The target is a carrier domain-containing protein from Alphaproteobacteria, possibly a single domain of it, with the sequence: MATIAPPVPTITAFPKNDVIKALVDELLEVARTEAQLRGISLPQDEAGARNAPVPLDSLSIVDTLCAIEAVIGFELRDNIVQTGGYVSVEDALGHLVPRIEKVWIKKKGVKP

The starting design is a 72-residue minibinder with the sequence: SNPYSGLSKAEKAKKAAILKVKLGILYRNFPRRIAAAKANAAGEEDFQVRKGRIVRKFTRLIFLVKQQIASV

Predicted complex (target, then binder):
């Protein structure tokens, strides 16, 4: 199918909201499981659950990268995840989102 | 080497149970990741590329978790 619209600039916007939603959904599932296994009571609201001090090991998070790869369309290496894992979902988000964006810019951004 | 050699019998049992749950989660998530890859792929060739990445990653993760279970 041909388009008559002018081509967009060489830089497309990082799909931040889609990445955050996928990460939040996946990481909360990990946190709920981990809390259950440890006997930790997890708040029912999303904000509370995201900030709860539920440790998330790196192994449990690596499989969630597949959900993010589905959003961004390319592979993320396992080393994007912090080796020691994270102390909460919010901690993981704060570390992973900027690192995913950096990889995205390298893959999809303007090349010199 | 055995990273669990310093644990008590009760601690080892708890660690093994947690690892077995995590193994089960990998088996549950594998088809979910394949389904998402199919839903997001531009076509069959793109799907096979995405599927290959998921298979490679899950094969390694399952191997690592099984090794940890065997070490307990």
């Amino acid at each position: 199918m041909a388009t008559i619209a002018p081509p967009v600039p060489t830089i497309t916007a990082f799909p931040k909201n889609d990445v955050i939603k996928a990460l939040v959904d996946e990481l909360l599932e990990v946190a709920r499981t981990e809390a259950q296994l440890r006997g930790i009571s997890l708040p029912q609201d999303e904000a509370g659950a995201r900030n709860a001090p539920v440790p998330l090991d790196s192994l449990s998070i690596v499989d969630t990268l597949c959900a993010i790869e589905a959003v961004i369309g390319f592979e993320l290496r396992d080393n994007i995840v912090q080796t020691g894992g994270y102390v909460s979902v919010e901690d993981a988000l704060g570390h992973l989102v900027p690192r995913i964006e950096k990889v995205w810019i390298k893959k999809k951004g303007v090349k010199p | 080497s055995n990273p669990y050699s310093g644990l008590s019998k009760a601690e080892k049992a708890k660690k093994a149970a947690i690892l077995k749950v995590k193994l089960g989660i990998l088996y549950r998530n594998f088809p979910r990741r394949i389904a998402a890859a199919k839903a997001n792929a531009a076509g069959e060739e793109d799907f096979q590329v995405r599927k290959g990445r998921i298979v490679r990653k899950f094969t390694r993760l399952i191997f690592l978790v099984k090794q940890q279970i065997a070490s307990v």

The site is largely helical and acidic. The binder's first helix runs past target Glu26, Glu29, Glu34 and Leu37, while its second lies against target Leu59, Val62 and Glu69 and the loop from Gly73 to Leu76. Both helices reach target Asp63 and Cys66. All structures and effects on binding described here are computed, and none has been tested by experiment. Each trial is made from, and compared with, the best design so far, called the incumbent.

The first trial makes the replacement R50L in the binder's second helix, where Arg50 only grazes target Glu69, Ala70 and Gly73. The change is predicted to be harmless. Leucine makes no lasting contact, which suggests that the arginine contributes little despite the nearby acid. The starting design remains the incumbent.

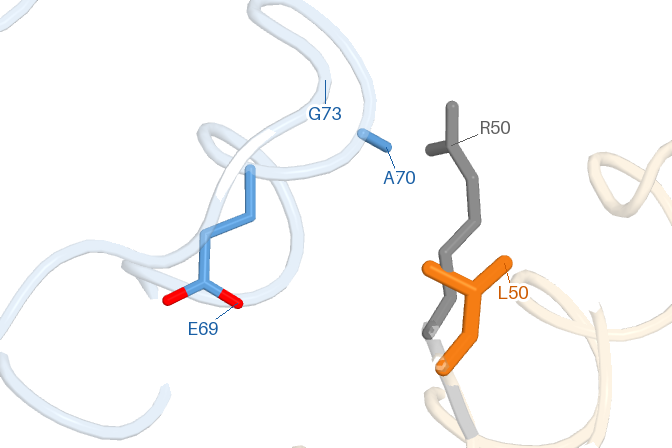
R50L beside target Glu69, Ala70 and Gly73, with the old side chain in gray, the new one in orange and target residues in blue. In every panel, a dashed line is a polar contact in that particular model; some don't hold up in repeat predictions, and the text doesn't count them.

K57L replaces a second-helix lysine that rests against target Val62 and Cys66, forms salt bridges with Glu69 and Asp78, and hydrogen-bonds to the Leu76 backbone. It too is predicted to be harmless, and is not carried forward. Leucine retains only the Val62 contact, but binder Arg53 now pairs with target Glu69 and binder Arg33 settles against target Asp63. These adjustments may offset the lost polar contacts.

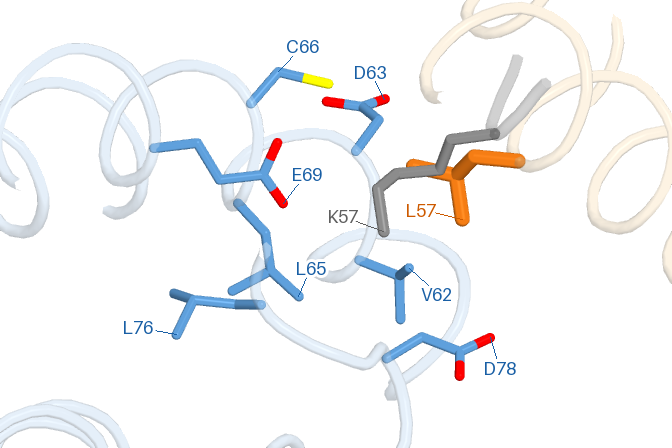
K57L among target residues including Val62, Cys66, Glu69, Leu76 and Asp78.

In the first helix, R33N replaces an arginine that forms salt bridges with target Glu26 and Asp63, hydrogen-bonds to the Asp63 backbone and lies against Cys66. This replacement is predicted to be harmful, so Arg33 stays. Asparagine merely brushes Cys66, and contacts gained elsewhere do not make up the difference. The short, neutral amide probably lacks both the reach and the charge to link the acidic residues.

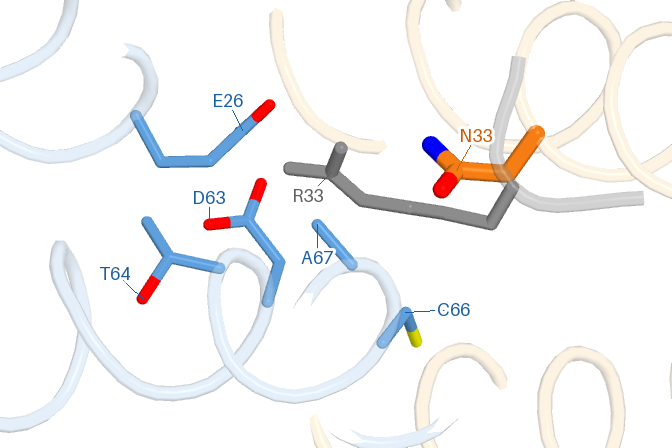
R33N with target Glu26, Asp63, Thr64, Cys66 and Ala67.

R53W alters a second-helix position where arginine leans on Phe74 and Glu75 of the target loop. The replacement is predicted to be very helpful, and the variant becomes the incumbent. Tryptophan keeps those contacts and extends them to target Glu69 and Gly73, plausibly because a broad, rigid indole covers the loop better than a flexible chain. Binder Lys57 also shifts, exchanging target Cys66 and Asp78 for Leu65 and Glu75.

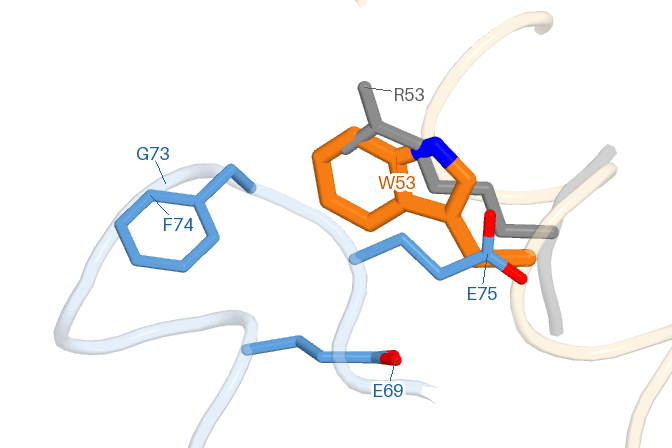
R53W with target Glu69, Gly73, Phe74 and Glu75.

Near the end of the second helix, Q68M replaces a glutamine in glancing contact with target Leu59. The prediction is that this is harmless, and the incumbent stands. Methionine does settle against Leu59, but binder Leu64 loses its own contact there, so one hydrophobic contact appears simply to substitute for another.

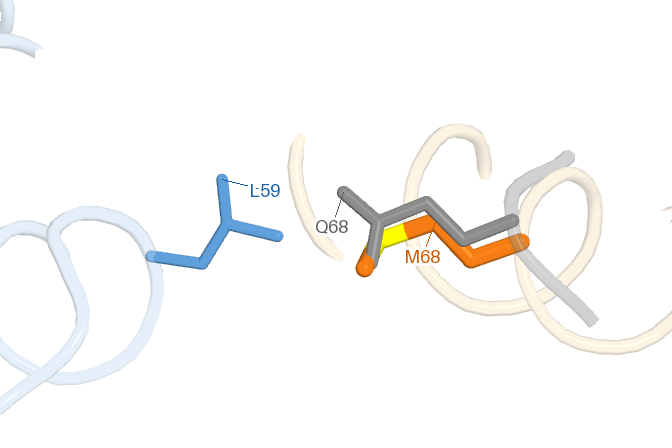
Q68M beside target Leu59.

K57R changes the binder lysine that now touches target Val62 and Leu65, pairs with Glu69 and Glu75, and hydrogen-bonds to the Leu76 backbone. Predicted to be helpful, it joins Trp53 in the incumbent. Arginine preserves most of these contacts but pairs with Asp78 in place of Glu75, while binder Ile54 eases away from target Cys66. The wide guanidinium group may span this polar cluster better than lysine, which showed no advantage over leucine in the starting design.

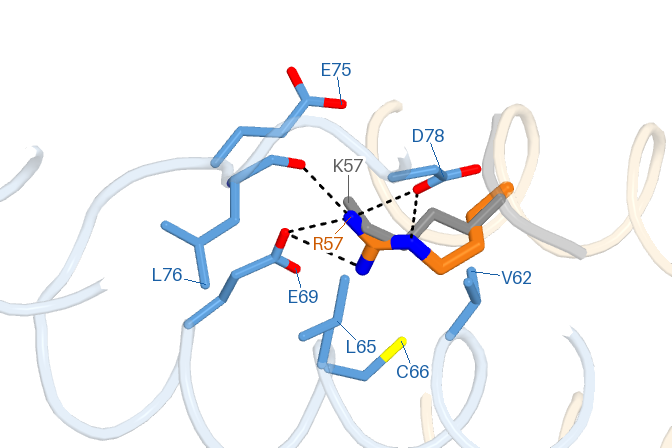
K57R among target residues including Val62, Leu65, Glu69, Glu75, Leu76 and Asp78.

The next trial combines K15E and F58Y. Binder Lys15, in the first helix, has no stable partner, and Phe58, in the second, lies against target Asp63. Together the replacements are predicted to be helpful, and both are carried forward. Glu15 forms a salt bridge with target Arg38, while Tyr58 keeps the ring contact and adds a hydrogen bond to Asp63. Arg38 also comes against binder Ile18, although it approaches the like charge of binder Lys22. Either new polar interaction could explain the gain, and the trial does not separate them.

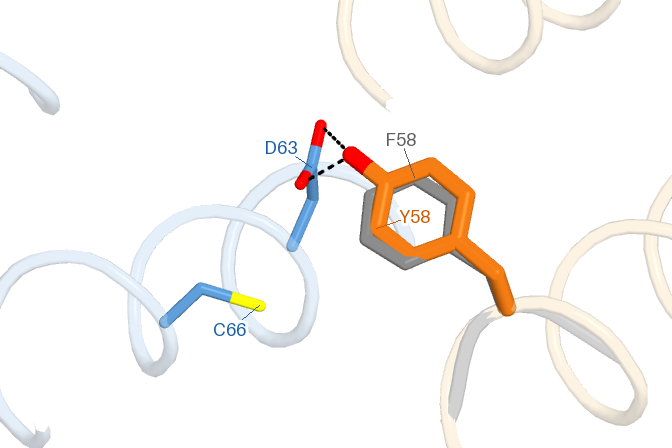
F58Y with target Asp63 and Cys66.

I54Y places an aromatic ring in the second helix, where isoleucine now only skims target Cys66. It is predicted to be harmless, leaving the incumbent unchanged. Tyrosine rests on Cys66 and hydrogen-bonds to its backbone and to target Glu69. However, binder Arg33, Trp53 and Arg57 lose packing against target Asp63, Gly73 and Leu65, respectively, so the gains may be cancelled by disturbance of the neighbours.

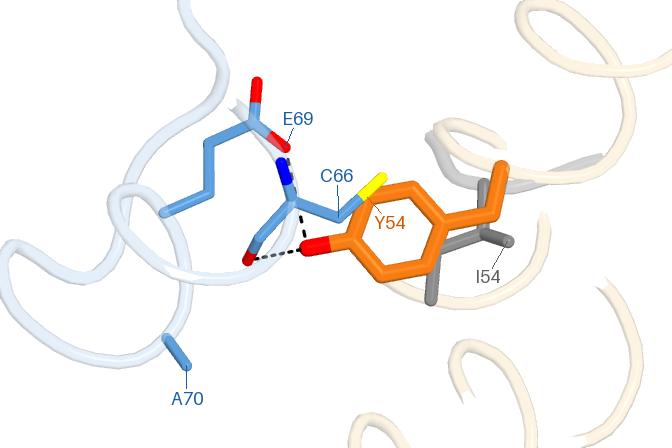
I54Y with target Cys66, Glu69 and Ala70.

V21I slightly enlarges a first-helix valine that sits against target Leu37. This is predicted to be harmless, and valine is retained. Isoleucine meets the same leucine and nothing else, so its extra carbon apparently finds no further surface to use.

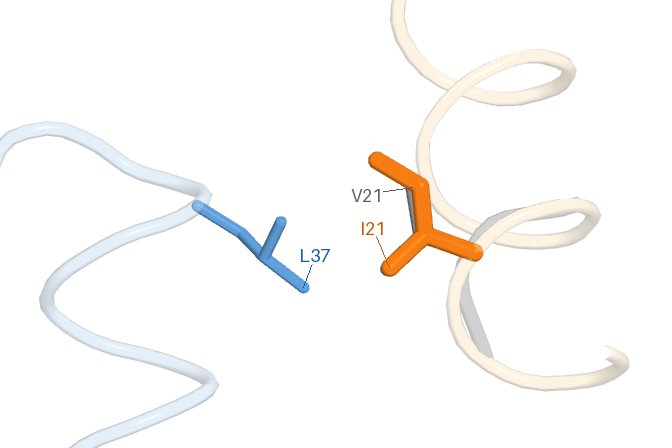
V21I beside target Leu37.

Further along that helix, R32H replaces an arginine that in the incumbent scarcely reaches target Glu29. The replacement is predicted to be harmless and is not adopted. Histidine holds no contact, binder Arg28 loses its salt bridge to Glu29, and binder Arg33 loses its hydrogen bond to the target Asp63 backbone. These particular interactions seem to carry little weight.

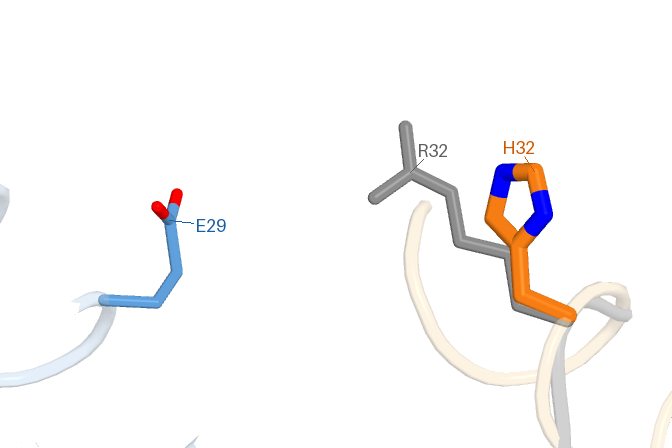
R32H beside target Glu29.

E15Q and I54W are made together, changing the binder glutamate paired with target Arg38 and the isoleucine at the edge of target Cys66. The combination is predicted to be very harmful, and neither is kept. Gln15 loses the salt bridge, and binder Ile18 parts from Arg38. Trp54 lies on Cys66 and hydrogen-bonds to target Glu69, but binder Trp53 loses target Gly73. The missing charge, crowding between adjacent tryptophans, or both may be responsible. The tolerance of tyrosine at position 54 does not establish that the larger indole fits.

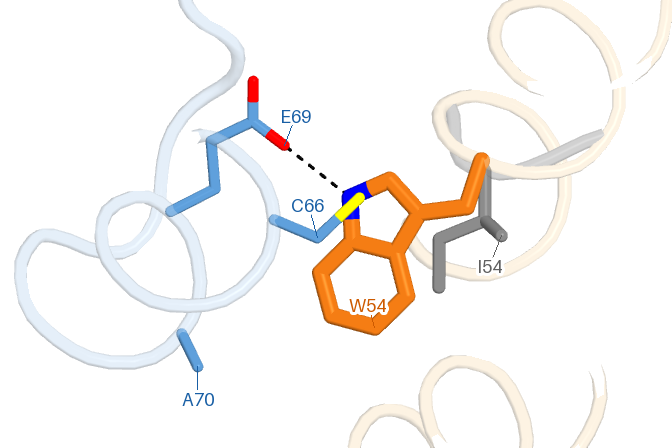
I54W with target Cys66, Glu69 and Ala70.

L61N replaces a second-helix leucine nestled against target Leu59, Val62 and Asp63. The change is predicted to be harmful, so leucine stays. Asparagine makes only marginal contact with those residues and with target Asp78. A smaller, polar side chain probably leaves this partly hydrophobic patch poorly covered.

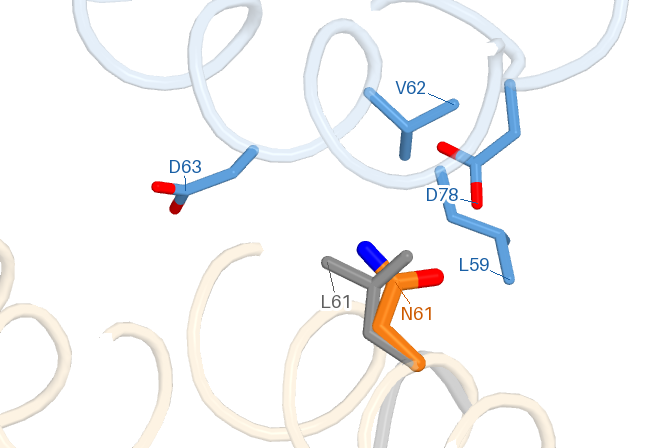
L61N with target Leu59, Val62, Asp63 and Asp78.

R28W exchanges the first-helix arginine that pairs with target Glu29 for tryptophan. It is predicted to be harmless, and the incumbent is unchanged. The indole finds no consistent partner and the salt bridge disappears, again suggesting that pairing with Glu29 is dispensable.

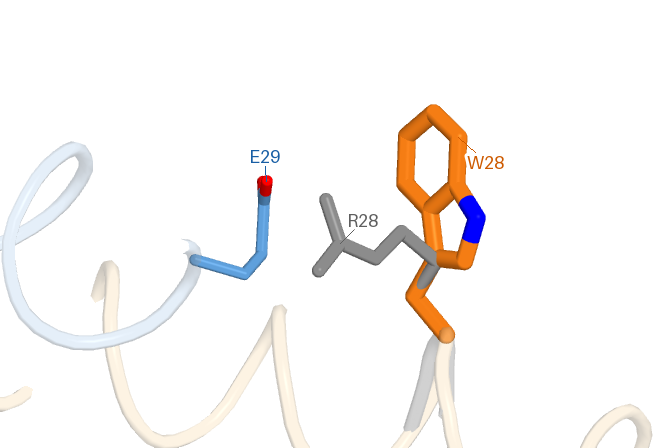
R28W beside target Glu29.

V21I returns alongside N40M, both in the first helix. Binder Val21 contacts target Leu37, whereas Asn40 lightly touches target Ala70. The pair is predicted to be harmless and is not carried forward. Ile21 keeps its neighbour and Met40 rests on Ala70, while binder Arg33 loses its hydrogen bond to the target Asp63 backbone. Any benefit from covering so small a side chain is presumably minor or offset.

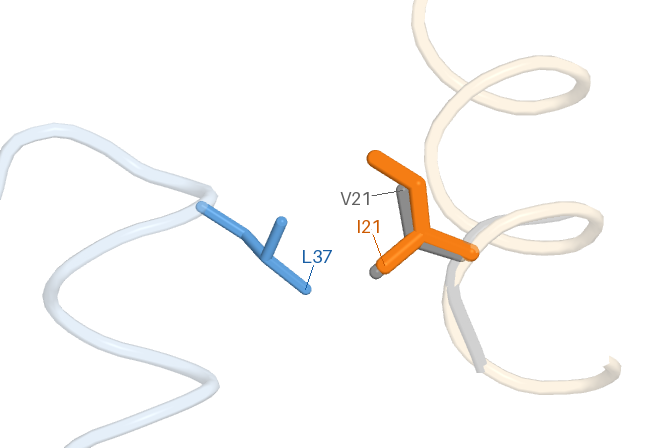
V21I, from the paired replacement, beside target Leu37.

A10E adds a negative charge early in the first helix, where alanine has no sustained contact with the target. This is predicted to be harmless, and Ala10 remains. Glutamate is equally unengaged, as expected for a position outside the interface.

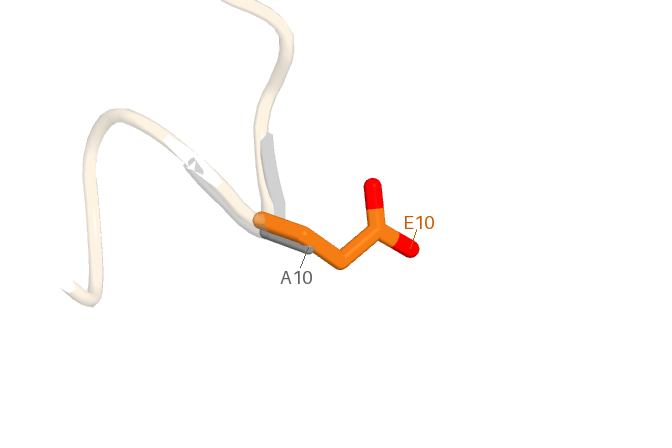
A10E, with no target residue near enough to be drawn.

R32M revisits the binder arginine on the fringe of target Glu29. Methionine is predicted to be harmless here, and the incumbent stands. Like histidine, it makes no lasting contact and is accompanied by loss of the bridge from binder Arg28 to Glu29, which supports the view that this edge matters little.

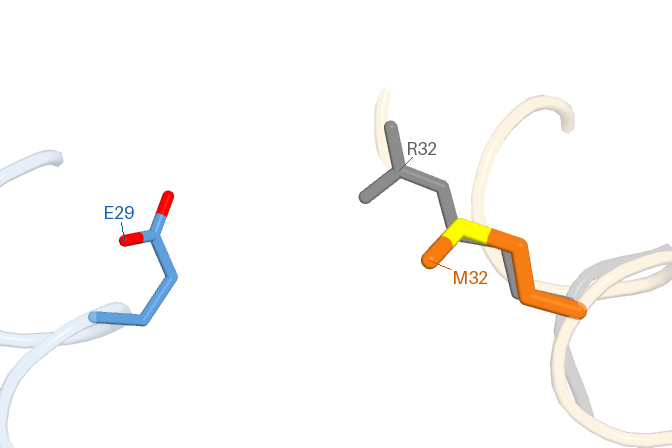
R32M beside target Glu29.

L26R introduces a positive charge where a first-helix leucine lies against target Asp63. The replacement is predicted to be harmless and is not retained. Arginine maintains the packing and adds a salt bridge to Asp63, so the contacts alone do not explain the lack of gain. Possibly the aspartate, already engaged by binder Asn29, Arg33 and Tyr58, has little to offer another partner.

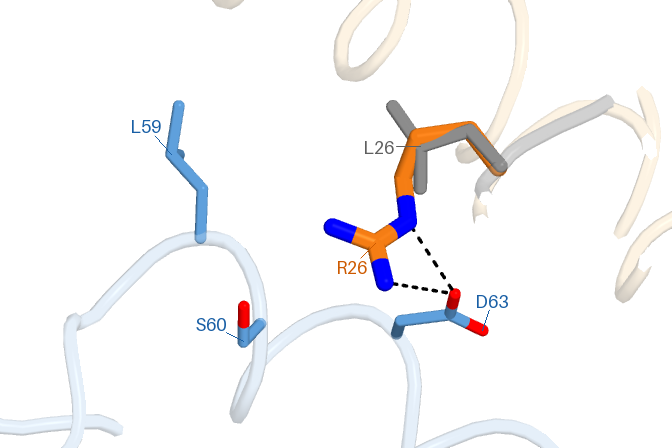
L26R with target Leu59, Ser60 and Asp63.

L61K puts a positive charge in place of the second-helix leucine that covers target Leu59, Val62 and Asp63. It is predicted to be very harmful, and Leu61 is kept. Lysine pairs with Asp63, touches Leu59 and hydrogen-bonds to its backbone, but the Val62 contact is lost and binder Arg33 no longer packs against Asp63. Taken with the asparagine result, this suggests that the position needs hydrophobic bulk, and that new polar bonds cannot repay the cost of partly burying a charge.

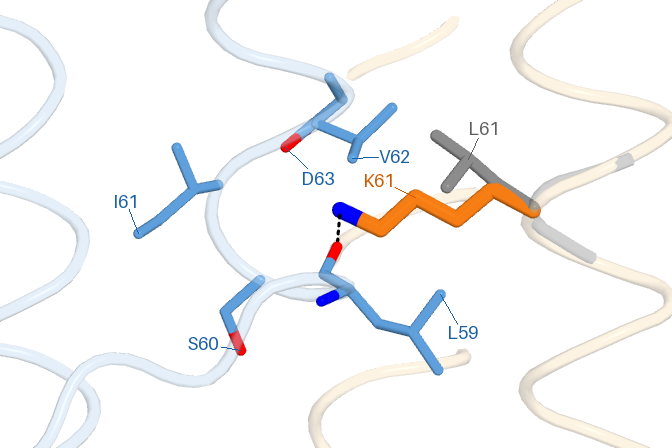
L61K with target Leu59, Ser60, Ile61, Val62 and Asp63.

The best design of the series carries K15E, R53W, K57R and F58Y. Relative to the start, these replacements are together predicted to be very helpful, and the interface is modelled with confidence. Its sequence is: SNPYSGLSKAEKAKEAAILKVKLGILYRNFPRRIAAAKANAAGEEDFQVRKGWIVRRYTRLIFLVKQQIASV

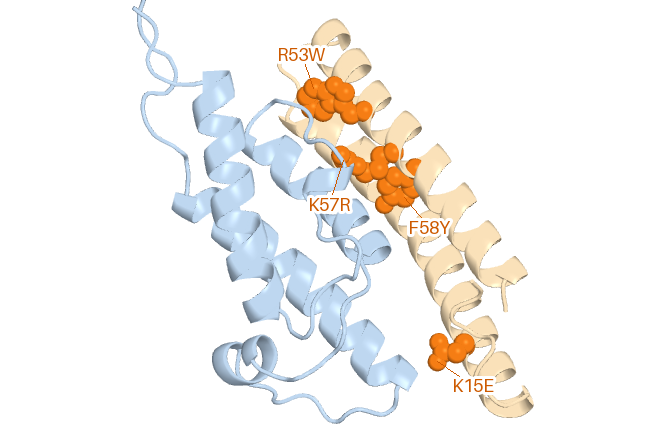
The whole final complex, with the target in pale blue, the binder in pale orange and side chains that differ from the start as orange spheres.

Against this target, the predictions favour a binder that combines hydrophobic coverage with long basic side chains placed where acidic groups and backbone atoms converge. On the second helix, this means tryptophan at position 53 over the target loop, arginine at 57 between target Glu69 and Asp78, and leucine at 61 against target Leu59 and Val62. On the first helix, it means arginine at 33, linking target Glu26 and Asp63. Glutamate at 15, facing target Arg38, and tyrosine at 58, facing target Asp63, are favoured as a pair, with their separate contributions unresolved.

The predictions disfavour a polar or charged side chain at binder position 61, a short neutral one at 33, and glutamine at 15 combined with tryptophan at 54. Binder positions 10, 21, 26, 28, 32, 40, 50 and 68 tolerate the replacements tried without benefiting from them. Although the site is acidic, another salt bridge is not enough to improve predicted binding, and an added contact appears to offer little when it displaces those of its neighbours.